Editing a nanobody against hemerythrin

The starting design is a 118-residue nanobody that sits against a largely helical surface of its target, a hemerythrin from a bilaterian animal. Every structure and effect described here comes from computer prediction, and none is measured.

Target sequence: MGKHAIPEPYKWNDSFQVFYDSIDKQHQGLFDGVFAVEKAPGDGGKLAALVKIVGDHFSAEEAMMTAKNYPAFSDHKAKHDEFLGTIKGLSAPVDGKTVDFAKDWLVNHIKEIDFGYKGKL

Starting design: QVQLVETGGGLVQPGGSLKLSCAASGSLFRFMRLGWYRQAPGKQRELVATMGANGKTHSEDSVKGRFTISRDNAKNTVYLQMNSLKPEDTAVYYCNAESIANPSDDYWGQGTQVTVSS

Computed backbone of the complex, before any changes:
């Protein structure tokens, strides 16, 4: 079990706000992407779409950090790279424990790591 | 929960080699950071080597070039290949696994004794 409750149904809500409109919208897309894989675990297209939107989001978020010389950028990017590397190794069908891992990762990453940049980007 | 069991320790002469294995239970092994630590009598446990879930490795200077960490996700197993062993490598070696989703979900094995002595 992760440190933070996983919403049911798995959907972004206001408790995940970081208060940057573009990032909050991208986070909503990540929740939707994980949920789509959960509902169709045999669909390799949905898995590939999730991997793509995760990579695109990480690139956009990292760009905002570097533009502001965010002090914890390197540590933050290391966590992004590790997760992206692991999901790139997945194949459909995606089992339920793997979906639960992705749900946990996203919830905890936003609330434990992303919250660190509130008001600083 | 994840259980870790180390094997492969033993008595070896200086200059010798050993390969430690650590078998993990559960289906989430591939999403864990893996590590080997050691504790010599009267000393604090110290990091030896780590491997991230993405395969990135690190070894401490005292073992760099002599010890190699590796993993086999299909077998849920992490290894430590130890070469050119020295008496100062004598310690109990511990396997560690930590979830990249939840760092508070870390797990330790019971340890395996490595003794380097003539």
């Amino acid at each position: 079990m992760g440190k933070h409750a996983i919403p049911e149904p798995y959907k972004w809500n206001d408790s995940f706000q970081v208060f940057y409109d573009s990032i909050d919208k991208q986070h909503q897309g990540l929740f939707d992407g994980v949920f789509a894989v959960e509902k169709a675990p045999g669909d390799g297209g949905k898995l590939a779409a999730l991997v793509k939107i995760v990579g695109d989001h990480f690139s956009a978020e990292e760009a905002m950090m570097t533009a502001k010389n965010y002090p914890a950028f390197s540590d933050h990017k290391a966590k992004h790279d590790e997760f992206l590397g692991t999901i790139k190794g997945l194949s459909a069908p995606v089992d339920g424990k793997t979906v639960d891992f992705a749900k946990d990762w996203l919830v905890n990453h936003i609330k434990e790591i992303d919250f660190g940049y509130k008001g600083k980007l | 929960q994840v259980q870790l069991v180390e094997t492969g320790g033993g008595l070896v002469q200086p200059g010798g080699s050993l390969k430690l294995s650590c078998a993990a239970s559960g289906s989430l092994f591939r999403f864990m950071r893996l590590g080997w630590y050691r504790q010599a009598p009267g000393k604090q446990r110290e990091l030896v080597a780590t491997m991230g879930a993405n395969g990135k490795t690190h070894s401490e200077d005292s073992v760099k070039g002599r010890f190699t960490i590796s993993r086999d996700n299909a077998k849920n197993t992490v290894y430590l290949q130890m070469n050119s062993l020295k008496p100062e490598d004598t310690a109990v070696y511990y396997c560690n696994a930590e979830s990249i989703a939840n760092p508070s979900d870390d797990y330790w094995g019971q340890g395996t004794q490595v003794t380097v002595s003539s």

Residues are numbered sequentially along each chain, with no antibody numbering scheme. In the binder's CDR1, L28 rests on target K97, R30 hydrogen-bonds to the backbone of target G89, and F31 lies against target T86, L90, T98 and F101. Binder R33 forms a salt bridge with target E82, which also meets A53 and N54 of CDR2. In CDR3, I100 and A101 lean on the target's aromatic pair F101 and W105, while N102 reaches target G2.

Each trial edits the binder and is compared with the baseline, the best design up to that point.

Trial 1. Problem: F31->V replaces the CDR1 ring that lies against target T86, L90, T98 and F101. Is this variant predicted to be the better binder? Solution: No, it is predicted to be far worse, and the baseline stands. The model cannot place the variant on the target with confidence. Valine is hydrophobic but short, and probably cannot span the patch that the ring covers.

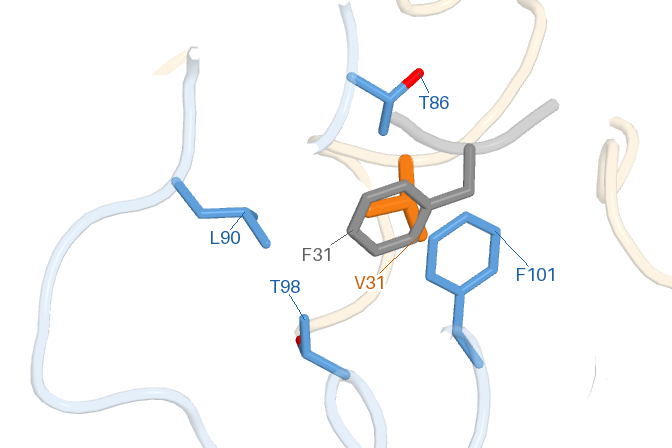
F31->V is shown with target T86, L90, T98 and F101, the old side chain in gray, the new one in orange and the target's residues in blue. In every panel, a dashed line is a polar contact in that particular model; the text counts only contacts that most of the models share.

Trial 2. Problem: F31->T puts a small polar side chain in place of the same ring. In what direction, if any, would it move predicted binding? Solution: Sharply downward, so F31 stays. Again no reliable placement emerges. Threonine has roughly the shape of valine, and its hydroxyl seems to offer nothing that replaces the broad nonpolar contact.

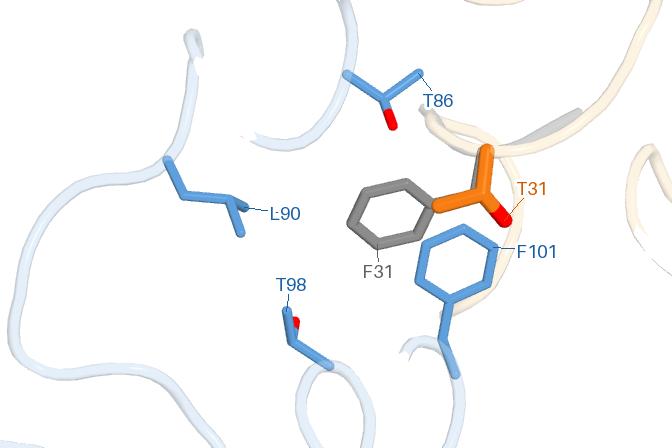
F31->T is laid onto the earlier design's pose, beside target T86, L90, T98 and F101.

Trial 3. Problem: Binder A53, in CDR2, nestles against target E82 and hydrogen-bonds to it through its backbone. How is the computed favourability of binding affected by A53->D? Solution: It falls steeply, and the edit is dropped. D53 hydrogen-bonds to target T86 but brings its negative charge close to E82. Binder N102 gains contact with target N108, while F31 loses target L90 and N54 loses target E82. A larger side chain probably disturbs this close fit, with charge repulsion adding to the cost.

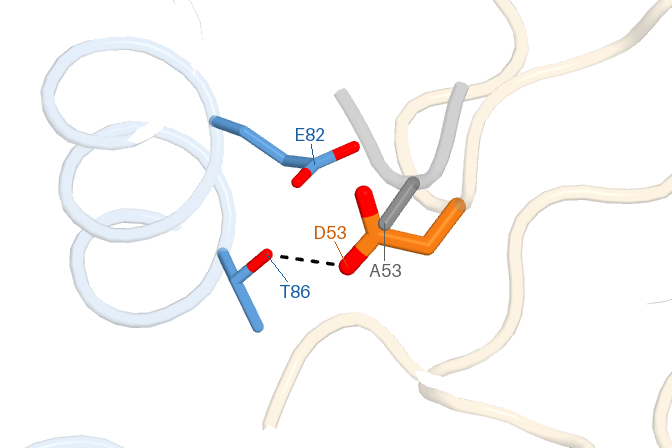
A53->D is shown with target E82 and T86.

Trial 4. Problem: A53->R gives the alanine beside target E82 a long, positive side chain. Is this variant predicted to bind better? Solution: No, it is predicted to be far worse, and A53 remains. The model finds no convincing arrangement of the complex. Since both charges fail here, the likelier constraint is space: a backbone this close to the target may leave room for little more than a methyl group.

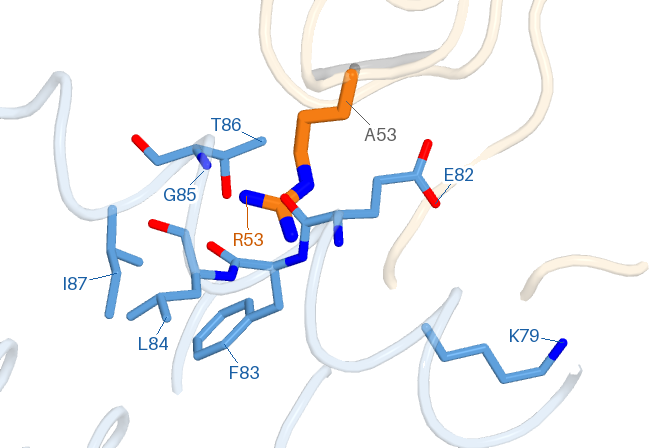
A53->R is laid onto the earlier design's pose, near target residues including K79, E82, G85 and T86.

Trial 5. Problem: S27->Q + F31->L changes two CDR1 residues, a serine that grazes target K97 and the ring against target T86, L90, T98 and F101. Which way, if any, would the pair move predicted binding? Solution: Far downward, and neither edit is kept. The variant has no dependable placement. Losing the ring is a plausible cause, but this trial alone cannot divide the blame.

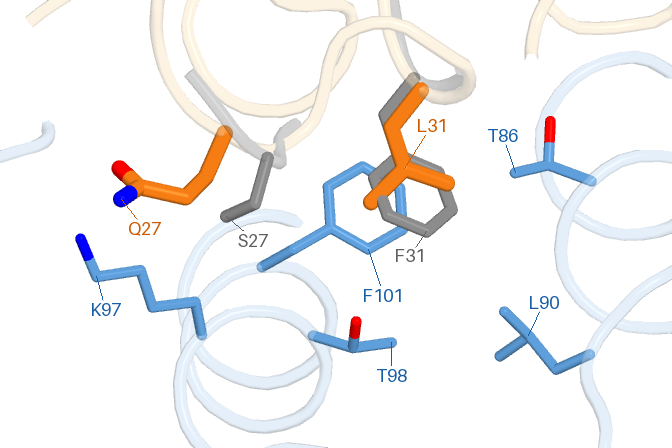
S27->Q + F31->L is shown with target T86, L90, K97, T98 and F101.

Trial 6. Problem: Binder R30, in CDR1, hydrogen-bonds to the backbone of target G89. How does R30->K affect the computed favourability of binding? Solution: It is essentially unaffected, so the baseline keeps R30. The lysine loses that bond and only brushes target T86, L90 and T98. The bond to G89 therefore seems to contribute little in this design.

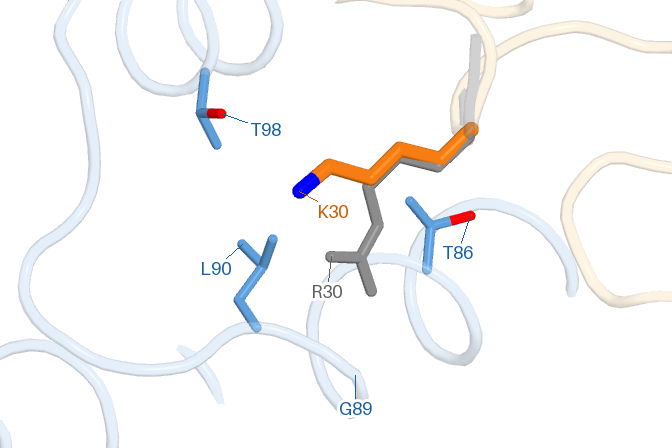
R30->K is shown with target T86, G89, L90 and T98.

Trial 7. Problem: A53->R + I100->H alters the alanine against target E82 and the CDR3 isoleucine against target E82, F101 and W105. Is this variant predicted to be the better binder? Solution: No, the prediction is far worse, and both edits are discarded. The binder cannot be positioned with confidence. A53->R does that by itself, so we learn little about histidine at position 100.

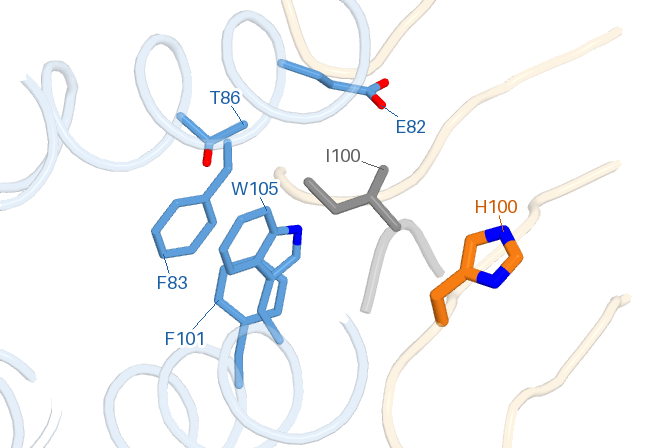
I100->H is laid onto the earlier design's pose, beside target E82, F83, T86, F101 and W105.

Trial 8. Problem: Binder L28, in CDR1, rests on target K97. In what direction, if any, would L28->V move predicted binding? Solution: Downward, and the baseline holds. V28 touches target K97 and F101, and binder R30 gains contact with target T86, while F31 loses target L90. These exchanges do not clearly explain the decline, though branching next to the backbone may shift the loop.

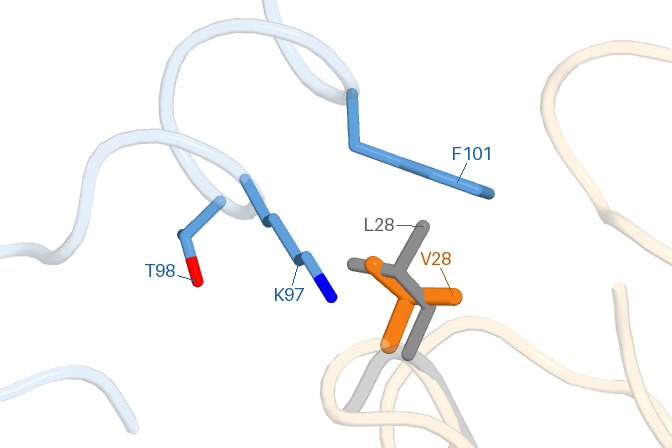
L28->V is shown with target K97, T98 and F101.

Trial 9. Problem: F31->L, now alone, replaces the ring that touches target T86, L90, T98 and F101. What happens to the computed favourability of binding? Solution: It goes down, so F31 is retained. Leucine keeps target T86 and F101 but loses L90 and T98. It fares less badly than valine or threonine, which suggests that nonpolar reach matters here. The steeper fall in trial 5 implies that S27->Q adds harm, at least alongside leucine.

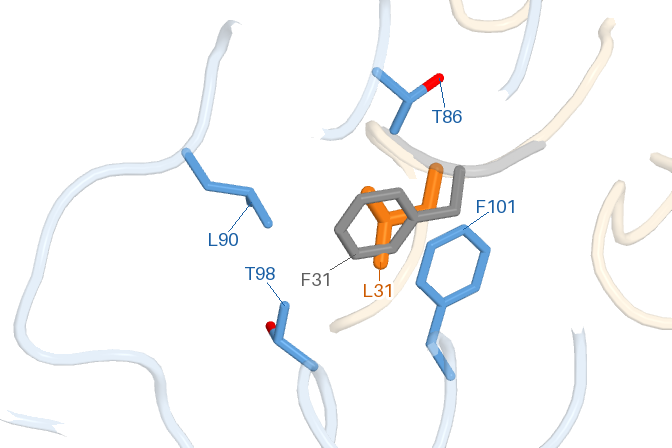
F31->L is shown with target T86, L90, T98 and F101.

Trial 10. Problem: Binder P103, in CDR3, makes no lasting contact with the target. Is the P103->E variant predicted to be the better binder? Solution: Yes, it is predicted to be better, and it becomes the baseline. E103 forms a salt bridge with target K79, on the same helical stretch as E82. The new charge pair is a likely contributor, although removing proline may also let the loop settle differently.

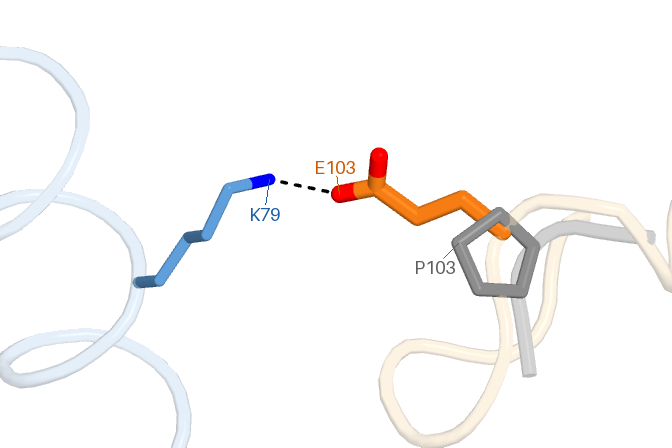
P103->E is shown with target K79.

Trial 11. Problem: E103->P + D106->N takes away the glutamate paired with target K79 and neutralises a CDR3 aspartate that lies clear of the target. Which way, if any, would predicted binding move? Solution: It stays about where it is, and the baseline keeps E103 and D106. Neither new residue holds a contact with the target. D106->N may offset the lost salt bridge, but the contacts do not show how. Evidently a comparable prediction is possible without that bridge.

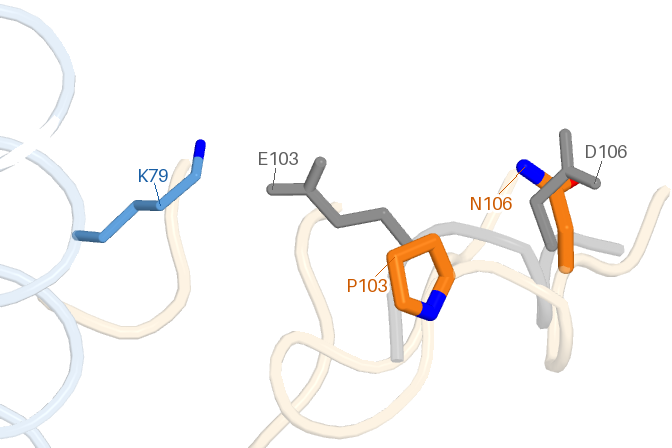
E103->P + D106->N is shown with target K79.

Trial 12. Problem: L28->D puts an acid in place of the CDR1 leucine resting on target K97. How is the computed favourability of binding affected? Solution: It goes up, and D28 joins E103 in the baseline. The aspartate only skims K97, and binder F31 loses target L90, but binder R30 gains a salt bridge with target D95 and a hydrogen bond to target T98. The benefit therefore looks indirect, perhaps a loop adjustment that lets the arginine reach new partners.

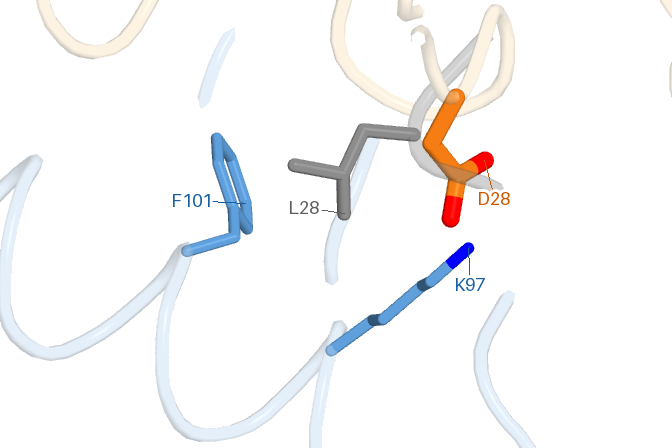
L28->D is shown with target K97 and F101.

Trial 13. Problem: In this baseline, binder S27 of CDR1 has no consistent target contact. Is the S27->D variant predicted to bind better? Solution: No, it is predicted to be comparable, and S27 stays. D27 makes glancing contact with target K97, and binder N102 picks up target M1. An acid near a lysine probably earns little when both can remain in water without pairing.

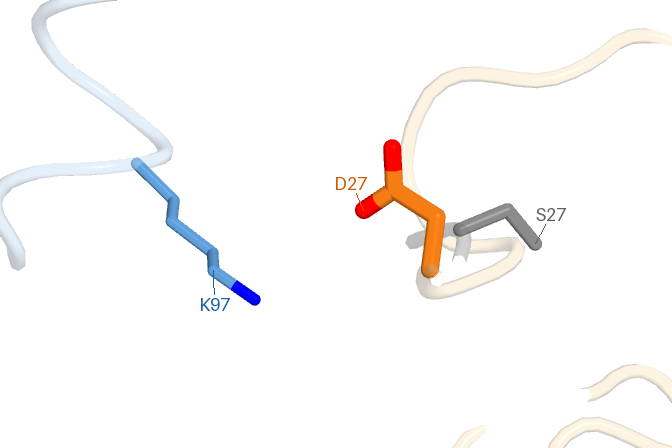
S27->D is shown with target K97.

Trial 14. Problem: Binder D105, in CDR3, just brushes target M1. In what direction, if any, would D105->I move predicted binding? Solution: In no clear direction, so the baseline is unchanged. The isoleucine finds no regular partner on the target. This position seems too peripheral for a switch from acidic to hydrophobic to matter.

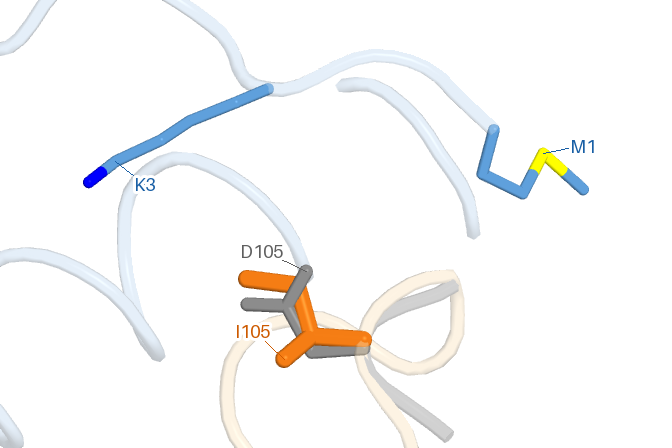
D105->I is shown with target M1 and K3.

Trial 15. Problem: H58->K + E98->Q changes one residue in CDR2 and one in CDR3, neither in sustained contact with the target. What does the pair do to the computed favourability of binding? Solution: It raises it, and both edits enter the baseline. K58 and Q98 also stay clear of the target, so contacts do not explain the gain. The binder's more positive charge or a change in loop support could be responsible, and neither edit can be credited alone.

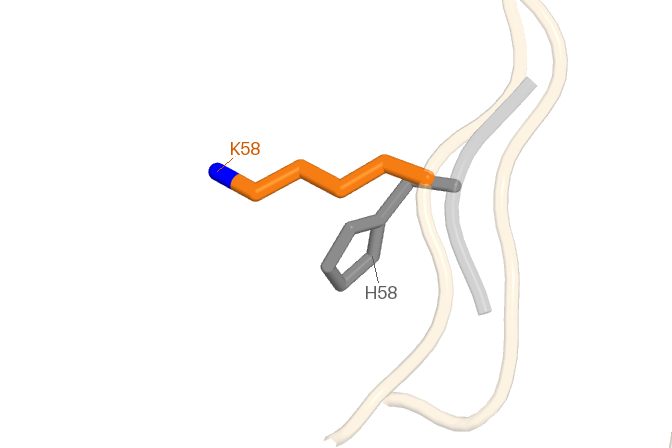
H58->K is shown, with no target residue close enough to be drawn.

Trial 16. Problem: Binder N54, in CDR2, now lies against target E82 and G85. Is the N54->Y variant predicted to be the better binder? Solution: No, it is predicted to be worse, and N54 remains. Tyrosine meets the same two residues, and binder R33 adds close contact with target E82. The contacts give no clear reason for the loss, though a bulky ring may suit this turn less well than asparagine.

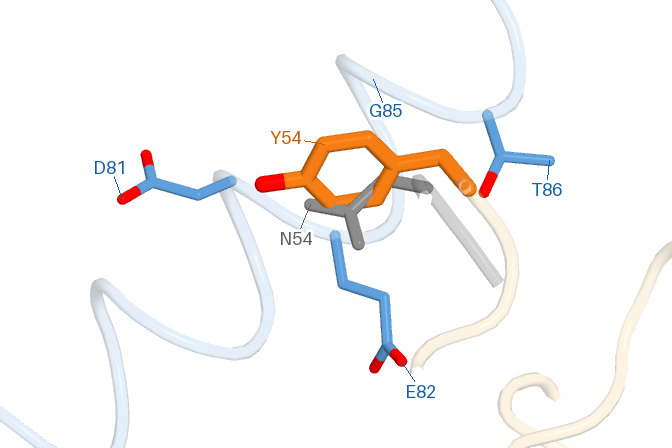
N54->Y is shown with target D81, E82, G85 and T86.

Trial 17. Problem: F31->Y + G52->S adds a hydroxyl to the ring against target T86, T98 and F101, and a side chain to the CDR2 glycine that grazes target E82. Which way, if any, would predicted binding move? Solution: Downward, and neither edit is carried forward. Y31 keeps those contacts and hydrogen-bonds to target T98, while S52 still only grazes E82. Binder R33 presses closer to target E82 as N54 loses it. Either a buried hydroxyl or crowding in CDR2 could outweigh the new bond.

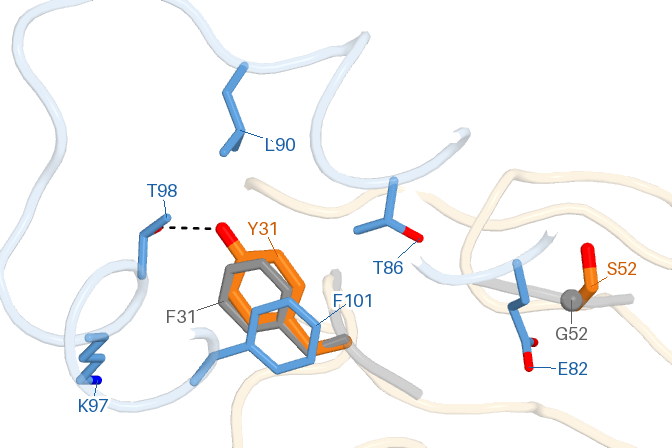
F31->Y + G52->S is shown with target E82, T86, L90, K97, T98 and F101.

Trial 18. Problem: N54->P + I100->A replaces the CDR2 asparagine against target E82 and G85 and the CDR3 isoleucine against target E82 and F101. How is the computed favourability of binding affected? Solution: It drops heavily, and the baseline stands. P54 keeps only E82 and A100 only F101, although binder R33 gains close contact with target E82. Proline may strain the turn and alanine may leave a gap, but their effects cannot be separated.

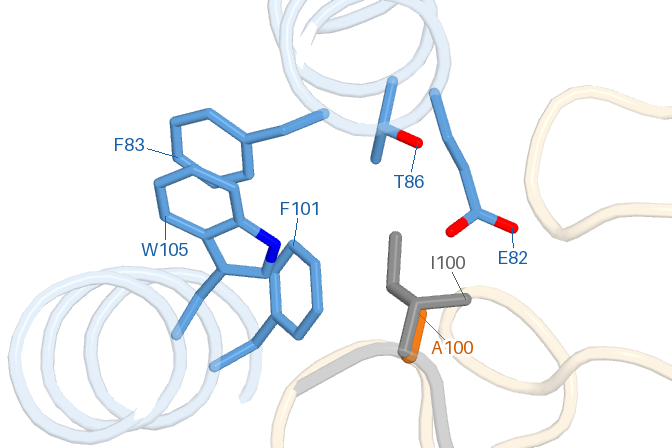
I100->A is shown with target E82, F83, T86, F101 and W105.

Trial 19. Problem: A101->M + N102->I enlarges two CDR3 residues. The alanine fits against target F101, D104 and W105 with a backbone hydrogen bond to target N108, and the asparagine touches target G2. Is this variant predicted to bind better? Solution: No, it is predicted to be far worse, and both edits are rejected. M101 touches all four of the alanine's partners but loses the hydrogen bond, while I102 moves to target N108, E112 and I113. Binder E103 loses its salt bridge to target K79, and binder R33 leaves that lysine's like charge and leans on target E82. The added bulk probably displaces the loop, though neither edit is tested alone.

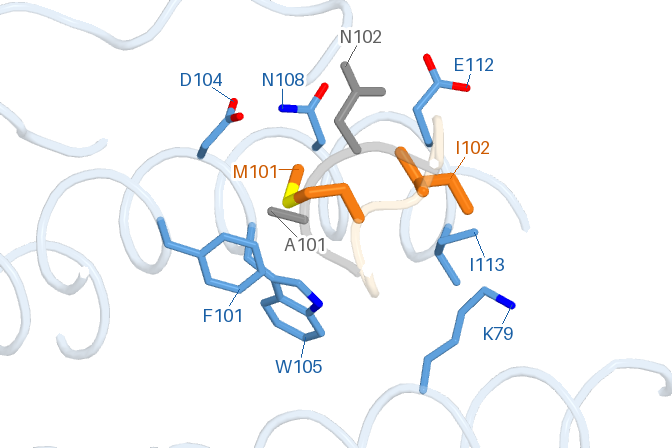
A101->M + N102->I is shown with target K79, F101, D104, W105, N108, E112 and I113.

The best design overall is the baseline from trial 15, carrying L28->D + H58->K + E98->Q + P103->E. It is predicted to bind far better than the start, and its interface is modelled with confidence.

Final design: QVQLVETGGGLVQPGGSLKLSCAASGSDFRFMRLGWYRQAPGKQRELVATMGANGKTKSEDSVKGRFTISRDNAKNTVYLQMNSLKPEDTAVYYCNAQSIANESDDYWGQGTQVTVSS

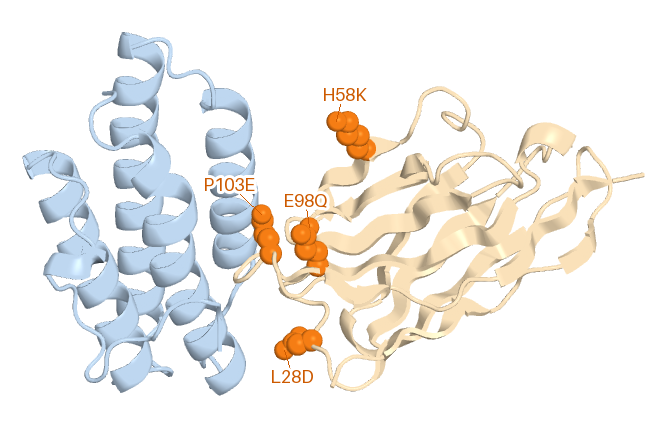
The whole final complex is shown with the target in pale blue, the binder in pale orange and the side chains that differ from the start as orange spheres.

What does this target want from a binder? The predictions favour a large nonpolar side chain at binder position 31, covering target T86, T98 and F101, and phenylalanine is the best of those tried. Around target E82 they favour a small alanine at 53 and asparagine at 54, alongside the salt bridge from binder R33, which is never edited. Binder I100 and A101 supply a close hydrophobic fit against the target's aromatic surface, with a backbone bond to target N108, though the evidence for keeping them comes only from paired edits.

At the rim, the predictions favour charged residues: glutamate at 103 facing target K79, and aspartate at 28, with which binder R30 reaches target D95 and T98. They also favour K58 and Q98 together, for reasons the contacts leave open. Acid at 27 or isoleucine at 105 makes little predicted difference. The changes to avoid are a smaller residue at 31, a larger one of either charge at 53, valine at 28, tyrosine at 54, and added bulk across 101 and 102.